# Fitting a helical minibinder to a MarR family regulator

The starting design is an 89-residue minibinder with three helices, modelled against a DNA-binding MarR family transcriptional regulator from Corynebacterium.

Target: MAQNSQKSSVEKNEPHTPDELARAIRPFLTKLYVAYFRISQTSDITGPQLSILERLNAAGPMRISQLAQEEGIRMPTASNTLHQLEERNLVARVRDEQDRRGVTVELTDFGREELERVANERTKYVAEMLSTIDPELLSSRERTQGVVDILGALAESYATDNVVS

Starting binder: SSDEAFIEELREFFSKVKEKLKKKLEDAEENGGEDDEELIEMLKKVIKMLKKLLKMLKDAQETGNPDMDKIDDAVEDIFPAIHKLEYLM

Backbone model:
Amino acid sequence: MAQNSQKSSVEKNEPHTPDELARAIRPFLTKLYVAYFRISQTSDITGPQLSILERLNAAGPMRISQLAQEEGIRMPTASNTLHQLEERNLVARVRDEQDRRGVTVELTDFGREELERVANERTKYVAEMLSTIDPELLSSRERTQGVVDILGALAESYATDNVVS
Amino acid sequence: SSDEAFIEELREFFSKVKEKLKKKLEDAEENGGEDDEELIEMLKKVIKMLKKLLKMLKDAQETGNPDMDKIDDAVEDIFPAIHKLEYLM
Repeated sequence: MAQNSQKSSVEKNEPHTPDELARAIRPFLTKLYVAYFRISQTSDITGPQLSILERLNAAGPMRISQLAQEEGIRMPTASNTLHQLEERNLVARVRDEQDRRGVTVELTDFGREELERVANERTKYVAEMLSTIDPELLSSRERTQGVVDILGALAESYATDNVVS
Repeated sequence: SSDEAFIEELREFFSKVKEKLKKKLEDAEENGGEDDEELIEMLKKVIKMLKKLLKMLKDAQETGNPDMDKIDDAVEDIFPAIHKLEYLM
């Protein structure tokens, strides 16, 4: 009896352990991922296509072989996806000045514009979702900045630990 | 409850995904050659995963006592498979 009462009181006043916090937020991550995935299903740019565009935007021109490796796909699959993007004028193949046997791919100006449009659409969707929750949850800039910081740190941790082999 | 609403939402969403993939599988089996072998196998795998998840969701609705951790695990397993599949299509 005293042990249960003492344990309950201490647990209420202490910060979550990583295990406790992970268990508390994991179901919400699943729900949010499903909601966010639905946006990609209504877009004229598929998830794989968007992943490639974002990678080219961040890293600049890339060899197709490097892009395939980083996306975790085989060369024929990468080439086919890039062909689809090229058909839409989102990317262009360029001659590799240092290795004439290699093919390099880069974003076009239109590809950058379309990437921005998709990003803005997804931001708008997330903003709409946020507008439906209890406004009191959003009333403190310090609280909401804390959420941003925690989610950012968590995303970095998962990217490091869950690299697809 | 919010879990009941979420389960229904998942069931509706993944039913639509499954129907899309079944149509793609039929198309690939009718029009595909040896080059579509990996796509066909992956489509069959993901469709099987979706059928299992949908049965789990329907059972949870009928009993009213869902195991949300098990459902979350199944959803987490399906998304990487769908992402890989989308590259093959």

The binder's first and third helices lie along the target helix running from Arg26 to Gln41. Binder residues Leu10, Phe13, Phe79 and Ile82 cover a hydrophobic patch made by the target's Tyr33, Val34 and Phe37. On one side, the binder's Asp73 and Glu76 pair with target Arg26. On the other, binder Tyr87 reaches target Pro48, Ile73 and Thr77.

The structures and binding effects here all come from a structure prediction model, so they are plausible guesses rather than measurements. Each mutant is compared with the working design, meaning the best sequence so far.

## 1. What does L10F+E86Q do?

Binder Leu10 rests against target Val34, while binder Glu86 hydrogen-bonds to target Gln41 and touches Pro48. The predicted effect is neutral, and neither swap is kept. Phe10 reaches target Lys31 as well as Val34, and Gln86 stays on Pro48 but loses the hydrogen bond. The gain and loss may cancel, or both may be unimportant.

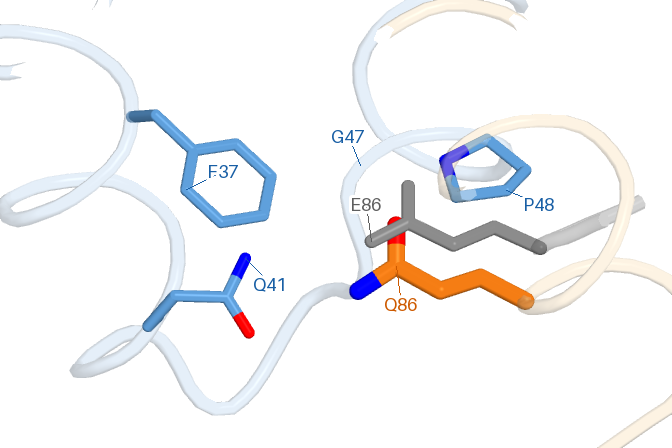
E86Q beside target Phe37, Gln41, Gly47 and Pro48, with the old side chain gray, the new one orange and target residues blue. In every panel, a dashed line is a polar contact in that particular model; the text goes by what most predictions agree on, which may be fewer bonds.

## 2. How does F79M fare?

Binder Phe79 sits centrally, against target Tyr33, Val34 and Phe37. The calculation has no real preference, so phenylalanine stays. Met79 keeps Tyr33 and Phe37 but loses Val34, while binder Glu86 picks up Phe37. A flexible, nonpolar side chain can apparently stand in for the ring.

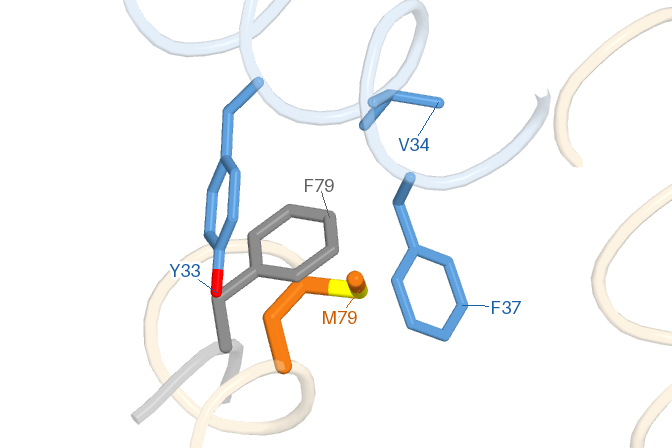
F79M with target Tyr33, Val34 and Phe37.

## 3. What comes of F6Y+M89L?

Binder Phe6 leans on target Lys31, and the terminal Met89 only grazes target Gln84. Predicted binding is essentially unchanged, and the pair is dropped. Tyr6 still meets Lys31, Leu89 has no lasting partner, and binder Glu76 adds packing against target Arg26. The ring at position 6 probably does the same job with or without a hydroxyl.

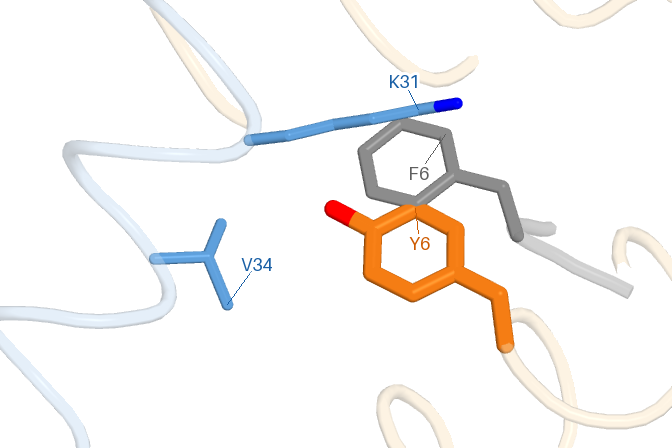
F6Y near target Lys31 and Val34.

## 4. What happens with F13E+E38A?

Binder Phe13 touches target Phe37, Arg38 and Gln41, and Glu38, on the binder's second helix, forms a salt bridge with target Arg74. By the model, this mutant is about as likely to bind as the working design, which stays. Ala38 loses its bridge, while Glu13 gives up Phe37 and Gln41 but pairs with Arg38. That new charge pair may offset the losses.

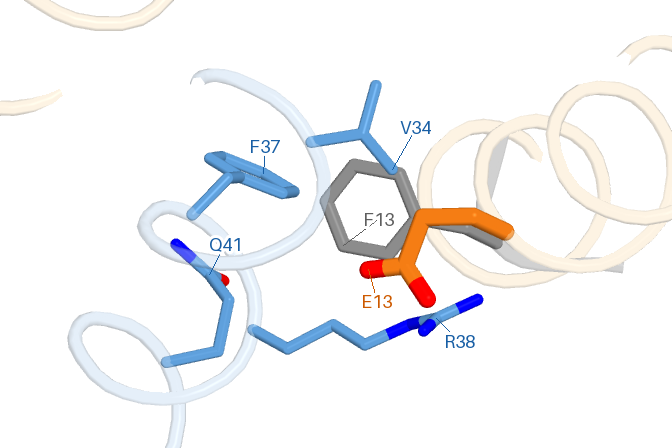
F13E among target Val34, Phe37, Arg38 and Gln41.

## 5. Does E34P change anything?

Glu34, in the binder's second helix, has no stable contact with the target. The swap is expected neither to help nor to hurt, and is not adopted. Pro34 also stays clear of the target, although binder Asp69 gains a salt bridge to target Arg26. Proline often disrupts helices, but may be tolerated here because it sits near the helix's start.

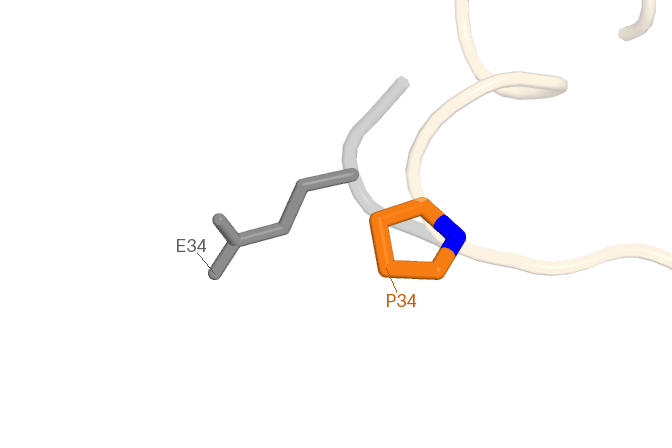
E34P, with no target residue close enough to draw.

## 6. How does the model judge F13N+Y87I?

Binder Phe13 covers target Phe37, Arg38 and Gln41. Binder Tyr87 lies against target Pro48, Ile73 and Thr77 and hydrogen-bonds to Glu71. The pair is predicted to impair binding and is discarded. The model cannot place this mutant reliably, so there are no new contacts to read. Losing two rings plausibly removes too much packing, though neither swap can be blamed alone.

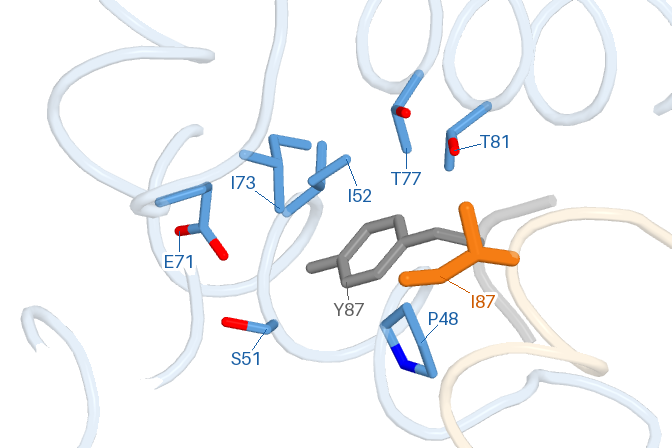
Y87I with target Pro48, Ser51, Ile52, Glu71, Ile73, Thr77 and Thr81.

## 7. What is the effect of D72F?

Asp72, on the binder's third helix, touches only target Thr30. The predicted effect is positive, and D72F enters the working design. Phe72 spreads across target Pro27, Thr30 and Lys31. A proline ring, a threonine methyl and a lysine's carbon chain together offer a nonpolar surface, which likely suits a phenyl ring better than a short, charged side chain.

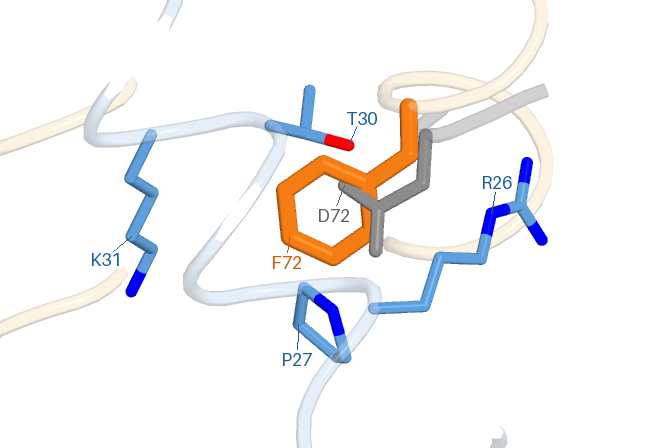
D72F beside target Arg26, Pro27, Thr30 and Lys31.

## 8. What does F79Y do?

This swap adds a hydroxyl to binder Phe79, the ring against target Tyr33, Val34 and Phe37. It is disfavored by the calculation, and Phe79 remains. Tyr79 holds on to Tyr33 alone. Since methionine is tolerated here, the likely problem is fitting a polar group into a hydrophobic patch.

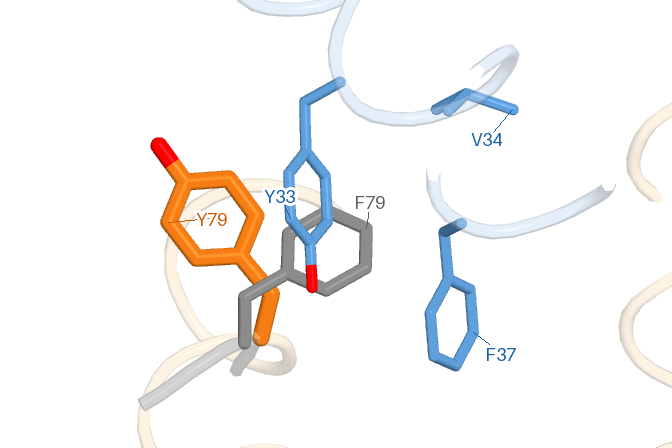
F79Y with target Tyr33, Val34 and Phe37.

## 9. Where does F13Y+E76Q lead?

Binder Phe13 contacts target Phe37, Arg38 and Gln41, while binder Glu76 makes a salt bridge with target Arg26 and a hydrogen bond to Thr30. The mutant is far less likely to bind, by the model, and is set aside. No dependable bound arrangement emerges. Gln76 lacks the charge for a salt bridge and Tyr13 adds polar bulk, so either or both could be responsible.

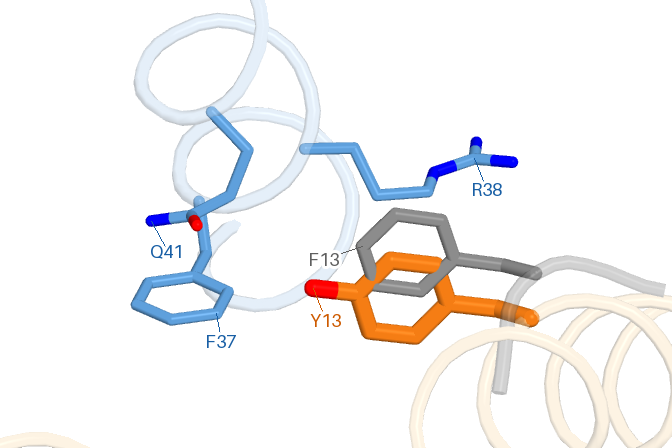
F13Y near target Phe37, Arg38 and Gln41.

## 10. What about V75H+E76W?

Binder Val75 and Glu76 both meet target Thr30, and Glu76 also pairs with target Arg26. These swaps are expected to hurt badly, and neither is kept. The model again finds no convincing placement. Two bulkier residues may crowd Thr30, and, as in the previous mutant, the negative charge at position 76 is gone.

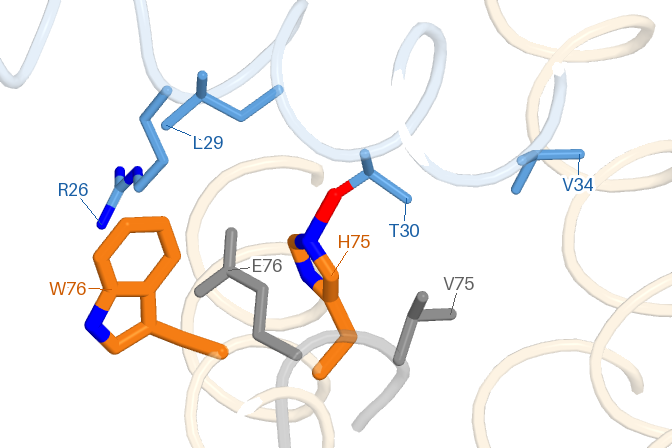
V75H+E76W with target Arg26, Leu29, Thr30 and Val34.

## 11. How does H83Y+Y87W fare?

Binder His83 has no consistent partner. One helical turn along, Tyr87 touches target Pro48, Ile73 and Thr77 and hydrogen-bonds to Glu71. The pair is predicted to improve binding, and both swaps join D72F in the working design.

Tyr83 settles on target Gly47 and Pro48. Trp87 keeps the old packing partners, rests against Glu71 without the hydrogen bond, and adds target Ile52 and Thr81. Broader aromatic coverage probably explains the gain, though each swap's share is unknown.

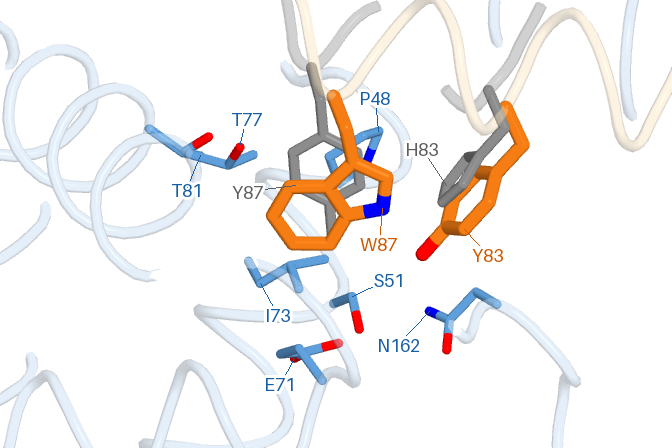
H83Y+Y87W with target Pro48, Ser51, Glu71, Ile73, Thr77, Thr81 and Asn162.

## 12. What happens with F13L?

Binder Phe13 still lies across target Phe37, Arg38 and Gln41. Leucine is strongly favored by the calculation and is carried forward. Leu13 keeps Phe37 and Arg38 and lets go of Gln41, while binder Val17 now reaches Phe37. The contacts alone hardly explain so large a gain. Perhaps the smaller, still nonpolar side chain lets the first helix seat more snugly.

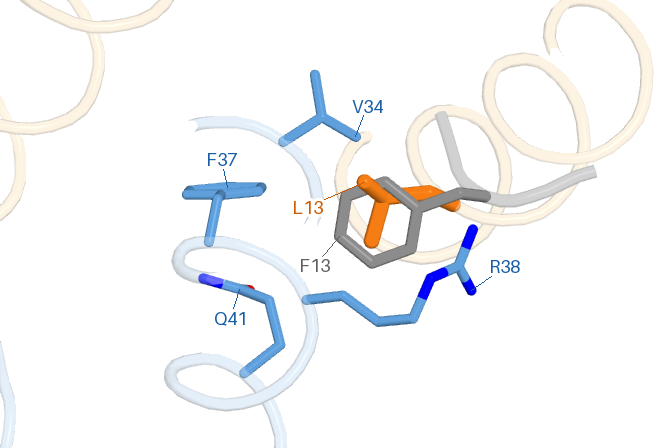
F13L among target Val34, Phe37, Arg38 and Gln41.

## 13. Does E9D make a difference?

Binder Glu9, which begins with a salt bridge to target Arg38, now meets it through a backbone hydrogen bond. The prediction barely moves, so Glu9 stays. Asp9 makes the same bond, which seems not to depend on the length of this side chain.

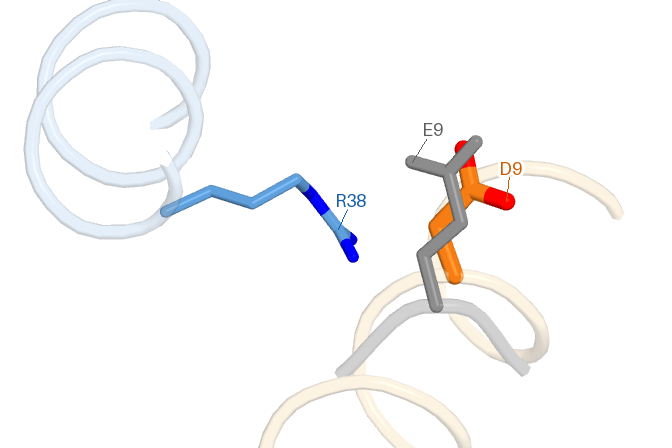
E9D beside target Arg38.

## 14. What comes of L13F+E76W?

Binder Leu13 touches target Phe37 and Arg38, and binder Glu76 engages target Arg26 and Thr30. The predicted effect is strongly negative, leaving the working design as it is.

Phe13 regains target Gln41, but binder Val17 loses Phe37. Trp76 hydrogen-bonds to Thr30 and lies against it and target Tyr33, without the salt bridge. New polar links from binder Asp3, Asp69 and Glu86 to target Lys31, Arg26 and Gln41, respectively, do not compensate. Undoing F13L could account for much of the drop, so the cost of Trp76 is uncertain.

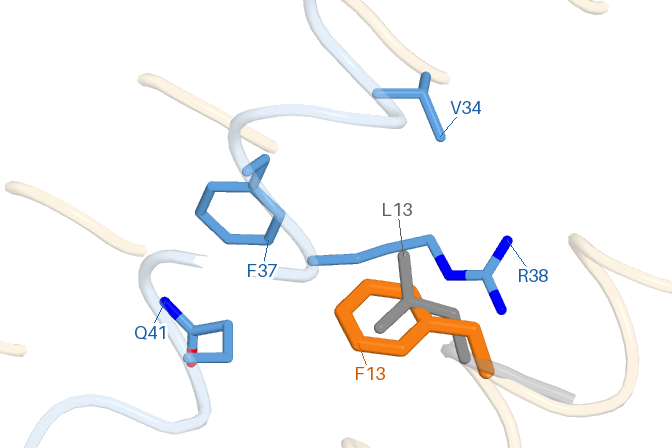
L13F with target Val34, Phe37, Arg38 and Gln41.

## 15. What is the effect of M89Q?

The binder's last residue, Met89, now makes a backbone hydrogen bond with target Gln84. The calculation rates the swap about even, and it is not kept. Gln89 has backbone hydrogen bonds with both target Asn80 and Gln84, but an extra bond at a presumably mobile chain end may be worth little.

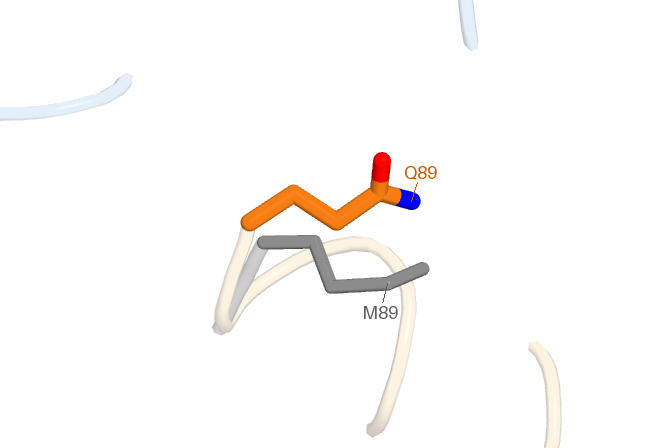
M89Q, with no target residue near enough to be drawn.

## 16. How does F79Y behave in this setting?

Binder Phe79 still meets target Tyr33, Val34 and Phe37, now with Leu13, Tyr83 and Trp87 in the binder. The swap is expected to hurt and is left out. This time Tyr79 keeps all three partners, while binder Glu76 loses its packing against target Thr30 and binder Asp3 gains a salt bridge to target Lys31. The cost of burying a hydroxyl would fit both F79Y results better than lost ring contacts would.

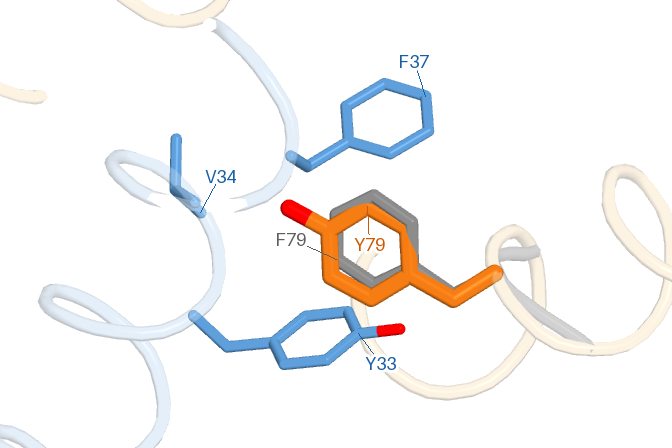
F79Y beside target Tyr33, Val34 and Phe37.

## 17. What does F6L+I82Q do?

Binder Phe6 now spans target Lys31 and Val34, and binder Ile82 presses on target Phe37. The pair is predicted to impair binding severely and is dropped. Leu6 reaches only Lys31, and Gln82 still touches Phe37, but with a polar side chain. Both changes plausibly weaken the cover over the hydrophobic patch, and their effects cannot be separated.

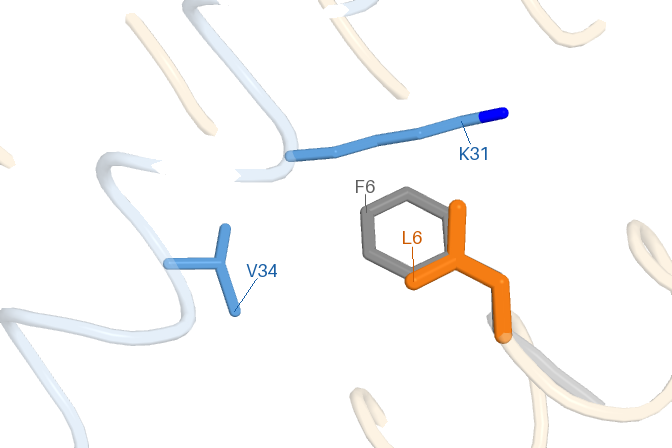
F6L near target Lys31 and Val34.

## What this target wants from a binder

The best design overall is F13L+D72F+H83Y+Y87W. By the model, it is far more likely to bind than the start, and its interface is predicted with confidence.

Final binder: SSDEAFIEELRELFSKVKEKLKKKLEDAEENGGEDDEELIEMLKKVIKMLKKLLKMLKDAQETGNPDMDKIFDAVEDIFPAIYKLEWLM

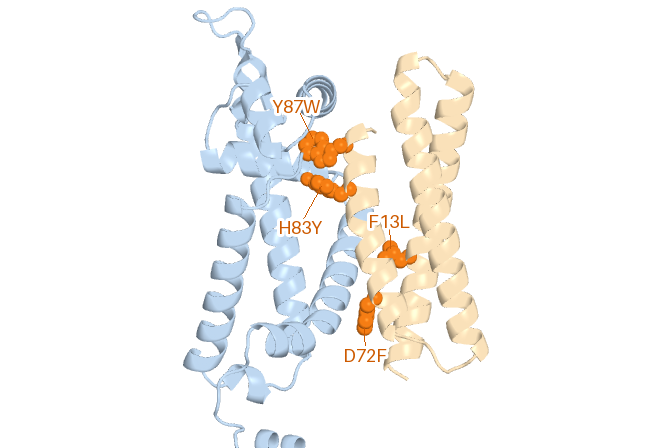
The final complex, with the target pale blue, the binder pale orange and side chains that differ from the start as orange spheres.

At the center, the predictions favor nonpolar cover for target Tyr33, Val34 and Phe37, supplied by binder Phe6, Leu10, Leu13, Phe14, Val17, Phe79 and Ile82. Fit seems to matter more than size: leucine is much preferred to phenylalanine at position 13, and position 79 accepts phenylalanine or methionine.

On the flanks, they favor aromatic rings: binder Phe72 over target Pro27, Thr30 and Lys31, and binder Tyr83 with Trp87 around target Pro48. They also support keeping binder Glu76, which joins Asp73 in pairing with target Arg26. Every mutant replacing it fares far worse, although each carries a second swap.

The calculations argue against tyrosine at binder position 79 and against the pairs F13N+Y87I and F6L+I82Q, which shrink packing residues or make them polar. The swaps tried at binder positions 9, 34, 38, 86 and 89 make little predicted difference, suggesting that well-fitted packing counts for more here than extra polar bonds at the edges.